Reading mutations in a minibinder against a PUA domain-containing protein

The target is a PUA domain-containing protein from an unclassified member of Candidatus Bathyarchaeota, and the sequence used here may be a single domain of it. The binding site is built mostly from loops and helices, and it mixes hydrophobic side chains with several arginines.

Target sequence: MHKSIRRLSIRKRDRRLLLDRISEALNINAEEKFGSKPKMEIIEIGEEKIYLLNDKPLLASLGDIIFPTLLFKEYMDCLPKVIVDMGAVPHICNGADVMAPGIIDINGEFKEKALVAVIDERNRRPIAIAQALVNSEDAKVARRGKVFKNLHYVGDEIWNIIRTLLR

Starting minibinder, 85 residues: MEEVVKELYDIFDEYVEKFRKKRAEAGGKLPIDEKLKLQEEFELKAGEIQNKFMKNVGEKEKKEIRLEVKGFIAWFIIELFGNGN

Predicted complex (target, then binder):
């Protein structure tokens, strides 16, 4: 079964609602970042969405969760960092959640549901955007189980569509 | 595997520096066509490294090499096109 892929312009009345959702989800002033009346388009991929603001694919969503894509570098660089061992990288780059045994270090403080950047141990390169399942205090002492939900990773469908948009 | 990563990192550093120099020469913003040329050059060099190390290795190591190459290419794309660059 093929996923449906549709590109849609956002109606002007829905623009403010999306900007407010982005501001809340990312804890930023979206109007300051993108302007008060940015051009807005959605690429729908099954139940996932990519948001183009002024033609830039900087945001995505999975259900109600809004998150930065790996191209939103300036925001991603400010996120808490979860450093994972090289054994975990293939699994995370195949969609697996971040499991406690794979975590080398956690830099930053956060609450449950916060967004984090997942960084590989060897090269310190970004590989995924994830959502915390527990706060940072509990995450730092966790020894087993899922700690972060994988939202978006290098090589996923969002990433592949973003690459085509840049050509 | 350490050798693959070392060679990929060396060209990554080379091309990030090349990008930053060209961006500075262009007044702080490199045109998209120039970014795409750098990406193509980097992808070609990364592919050469991949081909060099794919000889006489098992399927598990082939998968690991492809993943590293994909990861470095993605990282360079983020450096070229990431918001703020």
């Amino acid at each position: 079964m093929h996923k449906s892929i549709r590109r849609l312009s956002i109606r002007k009345r829905d623009r403010r609602l999306l900007l407010d959702r982005i501001s809340e989800a990312l804890n930023i002033n979206a109007e300051e970042k993108f302007g008060s009346k940015p051009k807005m388009e959605i690429i729908e991929i099954g139940e996932e969405k990519i948001y183009l603001l002024n033609d830039k694919p900087l945001l995505a969503s999975l259900g109600d969760i809004i998150f930065p894509t790996l191209l939103f570098k300036e925001y991603m660089d400010c996120l808490p960092k979860v450093i994972v061992d090289m054994g975990a990288v293939p699994h995370i780059c195949n969609g697996a959640d971040v499991m406690a045994p794979g975590i080398i270090d956690i830099n930053g403080e956060f609450k449950e549901k916060a967004l984090v950047a997942v960084i590989d141990e060897r090269n310190r390169r970004p590989i995924a955007i994830a959502q915390a399942l527990v706060n940072s205090e509990d995450a730092k002492v966790a020894r087993r189980g899922k700690v972060f939900k994988n939202l978006h990773y290098v090589g996923d469908e969002i990433w592949n569509i973003i690459r085509t948009l840049l050509r | 595997m350490e050798e693959v990563v070392k060679e990929l990192y060396d060209i990554f550093d080379e091309y990030v520096e090349k990008f930053r120099k060209k961006r500075a020469e262009a007044g702080g913003k490199l045109p998209i066509d120039e970014k795409l040329k750098l990406q193509e050059e980097f992808e070609l060099k990364a592919g050469e490294i991949q081909n060099k190390f794919m000889k006489n290795v098992g399927e598990k190591e082939k998968k690991e090499i492809r993943l590293e190459v994909k990861g470095f290419i993605a990282w360079f794309i983020i450096e070229l096109f990431g918001n703020g660059n």

All structures and outcomes described here are model predictions, and none comes from an experiment. In the starting complex, helix 3 of the binder makes most of the contacts, with additions from helices 1 and 2 and the C-terminal loop. Each step makes one mutation in the parent sequence, meaning the best design so far, and is judged against it.

Step 1. When introduced into this binder, Val5Lys is predicted to impair binding severely. In the parent sequence, Val5 on helix 1 rests against target Arg122, whereas the variant cannot be placed on the target with confidence. Lysine brings a positive charge to a spot beside a positive arginine, so repulsion is a likely cause. Val5 stays.

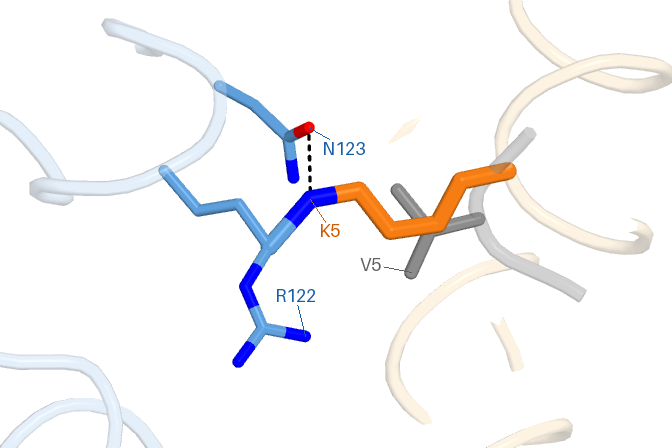
Val5Lys near target Arg122 and Asn123, with the old side chain in gray, the new one in orange and target residues in blue. Dashes in these pictures mark polar contacts in a single prediction; only those that persist from model to model count as bonds in the text.

Step 2. Relative to the parent sequence, Leu67Phe seems to leave predicted complex formation about the same. Leu67 on helix 3 lies against target Val89, Pro90 and Cys93. Phenylalanine keeps only Pro90, and binder Lys70 also loses its contact with target Val154. The patch appears to accept another hydrophobic side chain without rewarding the extra bulk, and Leu67 is retained.

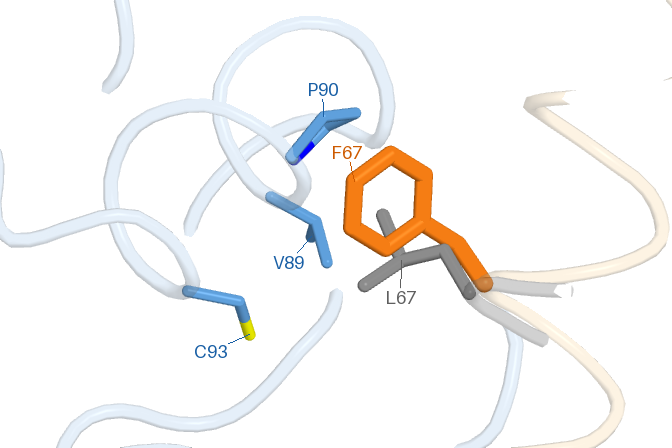
Leu67Phe with target Val89, Pro90 and Cys93.

Step 3. The Glu68Met variant, set against the parent sequence, is expected to bind far more weakly. Glu68 on helix 3 forms salt bridges with target Arg122 and Arg125, and with methionine there is no reliable bound arrangement. Methionine has similar reach but no charge, which suggests that the carboxylate is what suits this basic loop. The mutation is dropped.

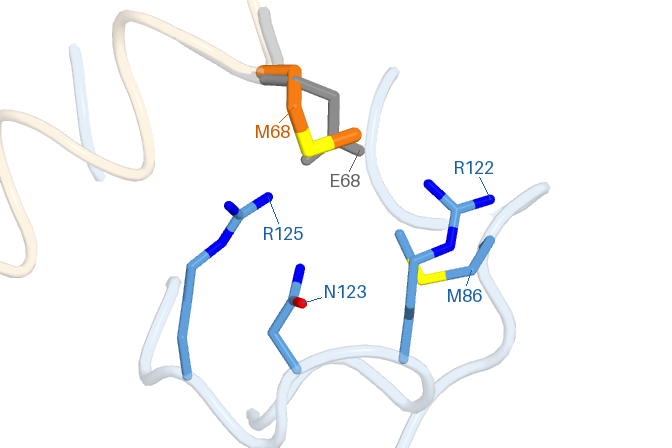
Glu68Met, laid onto the parent's pose, with target Met86, Arg122, Asn123 and Arg125.

Step 4. In the Glu43Gln variant, modelled recognition of the target is much poorer than in the parent sequence. Glu43 on helix 2 makes a salt bridge with target Arg163, while the variant's position on the target is uncertain. Glutamine is nearly the same shape and can still form hydrogen bonds, so this comparison points to the negative charge itself. Glu43 is kept.

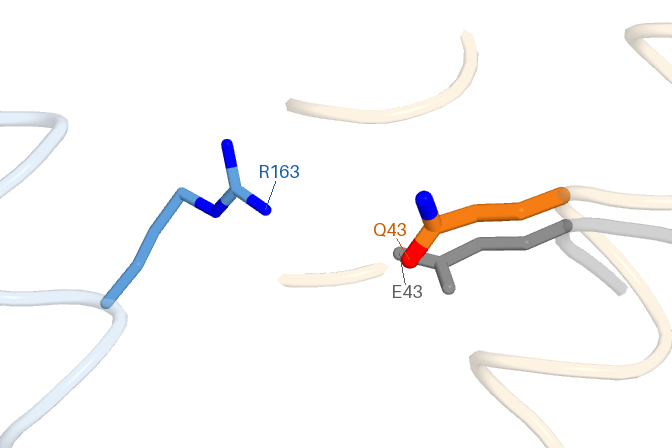
Glu43Gln with target Arg163.

Step 5. With Trp75Asp, interaction with the target is predicted to be strongly disfavored. Trp75 on helix 3 leans on target Asn123 and Arg125, and its replacement yields no convincing complex. An acid might look like a natural partner for arginine, but a broad aromatic ring also pairs well with flat amide and guanidinium groups. Aspartate probably cannot replace that surface, and Trp75 remains.

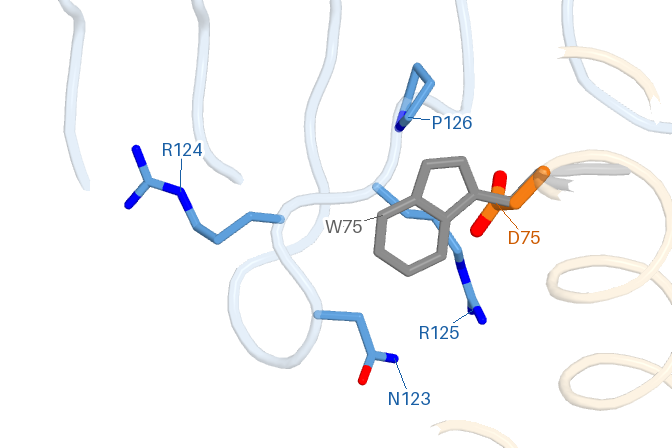
Trp75Asp, laid onto the parent's pose, with target Asn123, Arg124, Arg125 and Pro126.

Step 6. The mutation is Ile78Phe, and the binder's computed hold on the target is much looser. Ile78 on helix 3 fits among target Leu70, Lys73 and Trp159, but the variant has no well-defined binding mode. Both side chains are hydrophobic, so the likely difficulty is shape: a rigid ring may not fit where the smaller, branched isoleucine does. The parent sequence is unchanged.

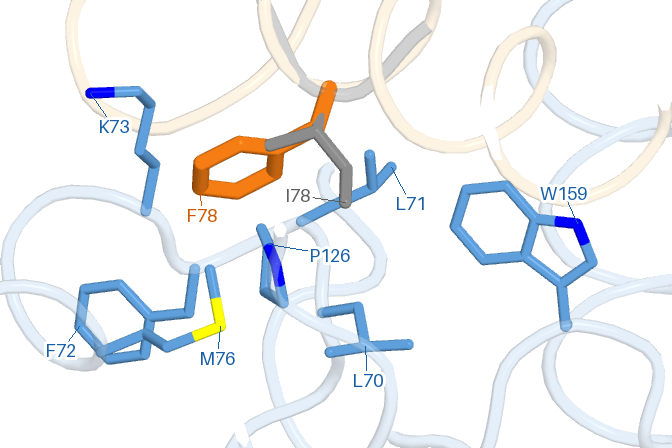
Ile78Phe, laid onto the parent's pose, among target residues including Leu70, Lys73 and Trp159.

Step 7. Introducing Glu40Asp is predicted to improve binding greatly. Glu40 on helix 2 has no lasting contact with the target, whereas Asp40 forms a salt bridge with target Arg167. The charge is the same and the side chain is one methylene shorter, so the gain plausibly comes from a better-placed, less mobile carboxylate. This variant becomes the parent sequence.

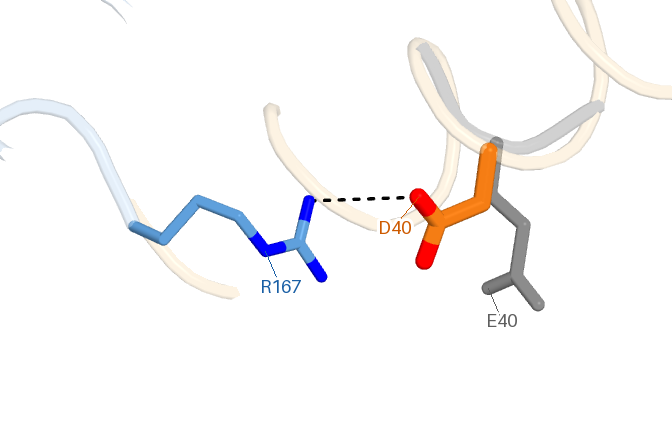
Glu40Asp with target Arg167.

Step 8. Relative to the new parent sequence, Asp40Tyr seems to disfavor complex formation heavily in the model. The salt bridge to target Arg167 disappears, and tyrosine finds no consistent contact in exchange. Aromatic rings can stack on arginine, but the geometry at this position apparently does not support it. Asp40 stays.

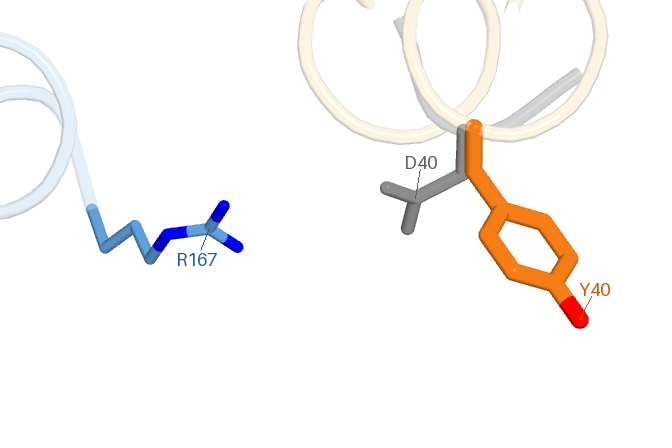
Asp40Tyr with target Arg167.

Step 9. The Phe81Trp variant and the parent sequence are expected to bind about equally well. At this position near the end of helix 3, either ring sits against target Leu166. There seems to be room for tryptophan, but its larger surface gains no further partner. Phe81 is retained.

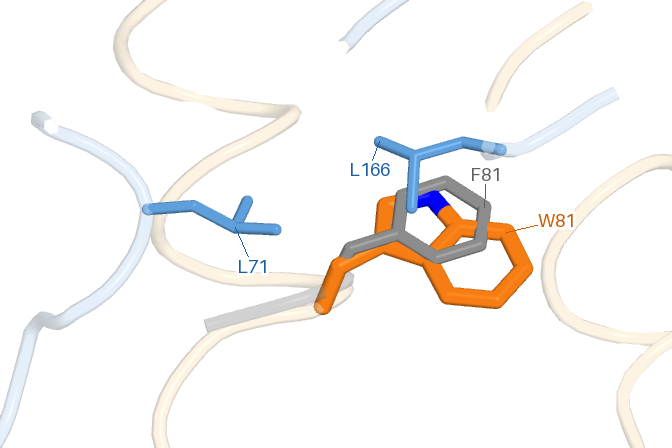
Phe81Trp with target Leu71 and Leu166.

Step 10. In the Ile73Asn variant, predicted recognition of the target roughly equals that of the parent sequence. Binder Ile73 on helix 3 only grazes target Arg163, and asparagine makes no persistent contact. When a switch from hydrophobic to polar matters so little, the position probably contributes little to the interface. The mutation is not carried forward.

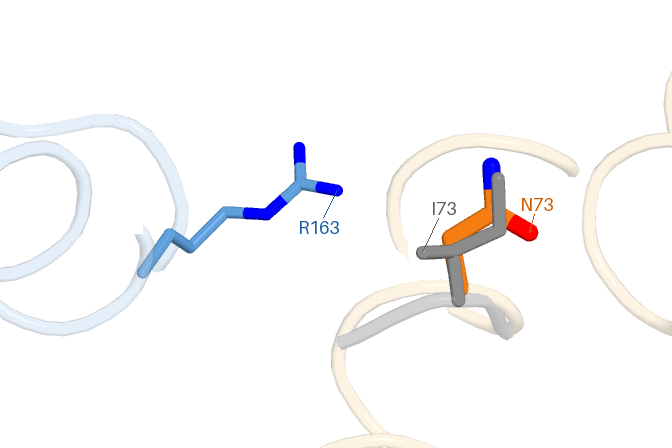
Ile73Asn with target Arg163.

Step 11. With Glu43Trp, interaction with the target is computed to be sharply disfavored. The salt bridge from helix 2 to target Arg163 is lost, and the indole ring does not settle against the target. Together with step 4, this suggests that neither a neutral look-alike nor a large aromatic group can stand in for the charge. Glu43 remains.

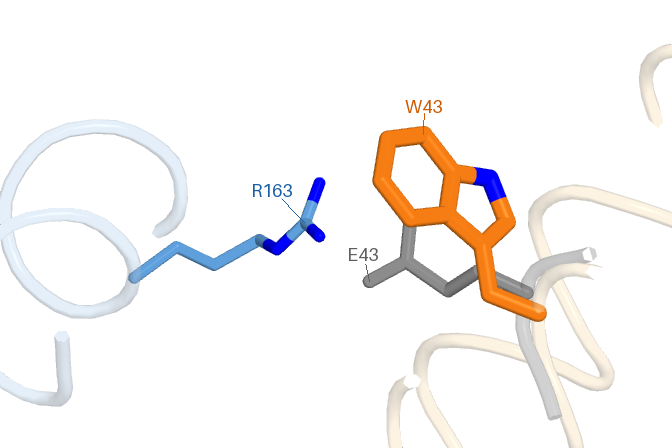
Glu43Trp with target Arg163.

Step 12. The mutation is Tyr9Arg, and the binder's predicted hold on the target is tighter. Tyr9 on helix 1 lies against target Asn123 and forms a hydrogen bond to its backbone, while Arg9 merely brushes that residue. Binder Glu68 also comes close to target Asp120, a meeting of like charges that is normally unfavorable. These contacts do not explain the improvement. Tyr9Arg joins Glu40Asp in the parent sequence.

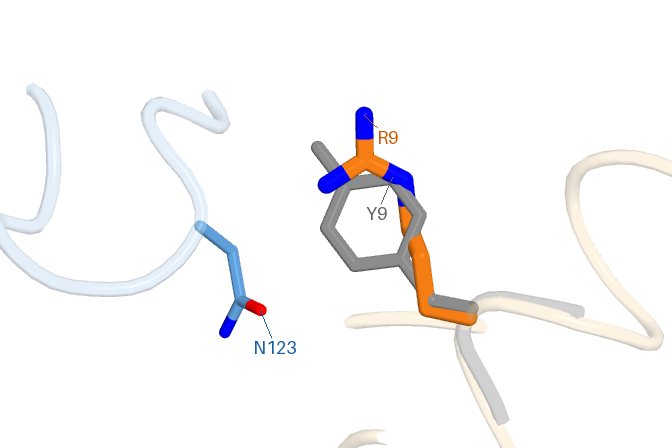
Tyr9Arg with target Asn123.

Step 13. When introduced into this binder, Ile78Glu is predicted to impair binding badly. Isoleucine's packing with target Leu70, Lys73 and Trp159 gives way to glancing contacts with target Leu70, Leu71, Met76 and Pro126. No salt bridge forms with the nearby lysine, and a charge is probably costly in such nonpolar surroundings. Read alongside step 6, the result suggests that both shape and hydrophobicity count here. Ile78 is kept.

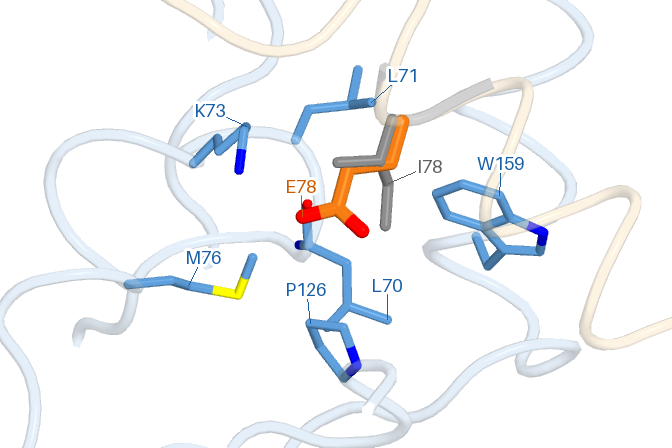
Ile78Glu with target Leu70, Leu71, Lys73, Met76, Pro126 and Trp159.

Step 14. Relative to the parent sequence, which now carries Arg9, Asp40Tyr seems to disfavor predicted complex formation. Tyrosine again gives up the salt bridge to target Arg167 and gains no stable partner. Binder Glu68 is no longer close to target Asp120, but any relief from that appears too small to compensate. The penalty is clear, though less severe than in step 8, and Asp40 stays.

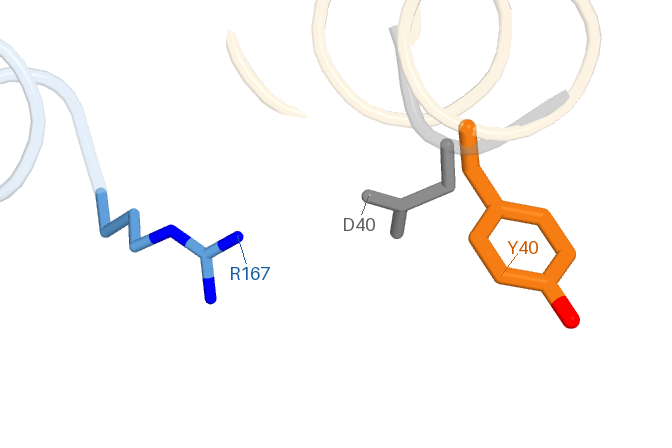
Asp40Tyr shown beside target Arg167.

Step 15. The Gly71Leu variant, set against the parent sequence, is expected to bind more tightly. Binder Gly71 on helix 3 hardly reaches target Arg125, while leucine nestles against target Ile127 and Val154. Elsewhere, binder Arg9 gains hydrogen bonds to target Asn123 and the backbone of Arg122, and binder Phe12 meets target Arg125. That arginine loses its salt bridge with binder Glu68 and its contact with binder Phe72. Leucine plausibly fills a hydrophobic gap, and it favors a helix more than glycine does, though the surrounding rearrangement may also contribute. The mutation is carried forward.

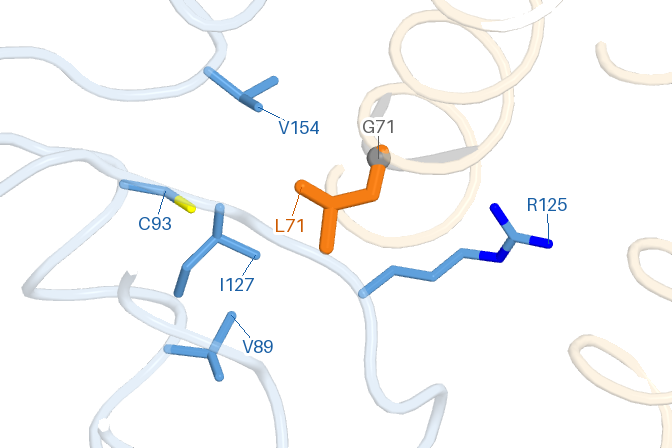
Gly71Leu with target Val89, Cys93, Arg125, Ile127 and Val154.

Step 16. In the Ile32Lys variant, modelled recognition of the target is about the same as in the parent sequence. Ile32 on helix 2 makes only faint contact with target Leu166. Lysine forms hydrogen bonds to the backbone of target Leu166 and Arg167 and lies along the latter. The cost of ordering a flexible, positive side chain beside an arginine may cancel the value of these contacts. Ile32 is retained.

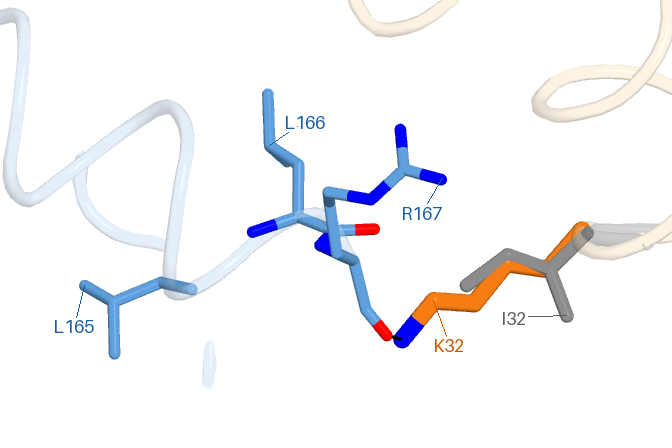
Ile32Lys with target Leu165, Leu166 and Arg167.

The best design overall is Tyr9Arg/Glu40Asp/Gly71Leu. It is predicted to bind far better than the starting sequence, and its interface is modelled with confidence.

Final sequence: MEEVVKELRDIFDEYVEKFRKKRAEAGGKLPIDEKLKLQDEFELKAGEIQNKFMKNVGEKEKKEIRLEVKLFIAWFIIELFGNGN

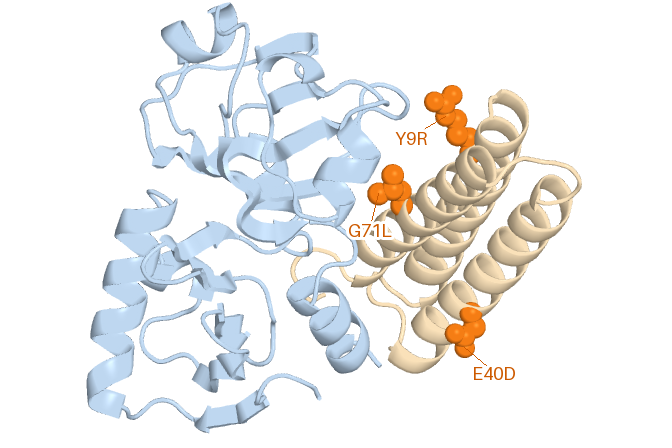
The whole final complex, with the target in pale blue, the binder in pale orange and the side chains changed by Tyr9Arg/Glu40Asp/Gly71Leu as orange spheres.

Against this target, the predictions favor acidic side chains placed accurately opposite its arginines: binder Asp40 with target Arg167, Glu43 with Arg163, and Glu68 with Arg122. Reach matters as well as charge, since position 40 does much better with aspartate than with glutamate. In the final complex, binder Glu79 also pairs with target Arg125, and binder Asn83 forms hydrogen bonds to the target backbone, although neither position is tested by mutation.

The predictions also favor a well-fitted hydrophobic face on helix 3. This means isoleucine at 78 against target Leu70, Lys73 and Trp159, leucine at 71 against target Ile127 and Val154, and tryptophan at 75 along target Asn123 and Arg125. On helix 1, valine suits position 5, and arginine is preferred to tyrosine at 9 for reasons that remain unclear. Binder positions 32, 67, 73 and 81 each tolerate the one alternative tried. The changes the predictions warn against are removing the negative charge at 40, 43 or 68, placing lysine at 5, putting an acid at 75 or 78, and enlarging Ile78 to phenylalanine.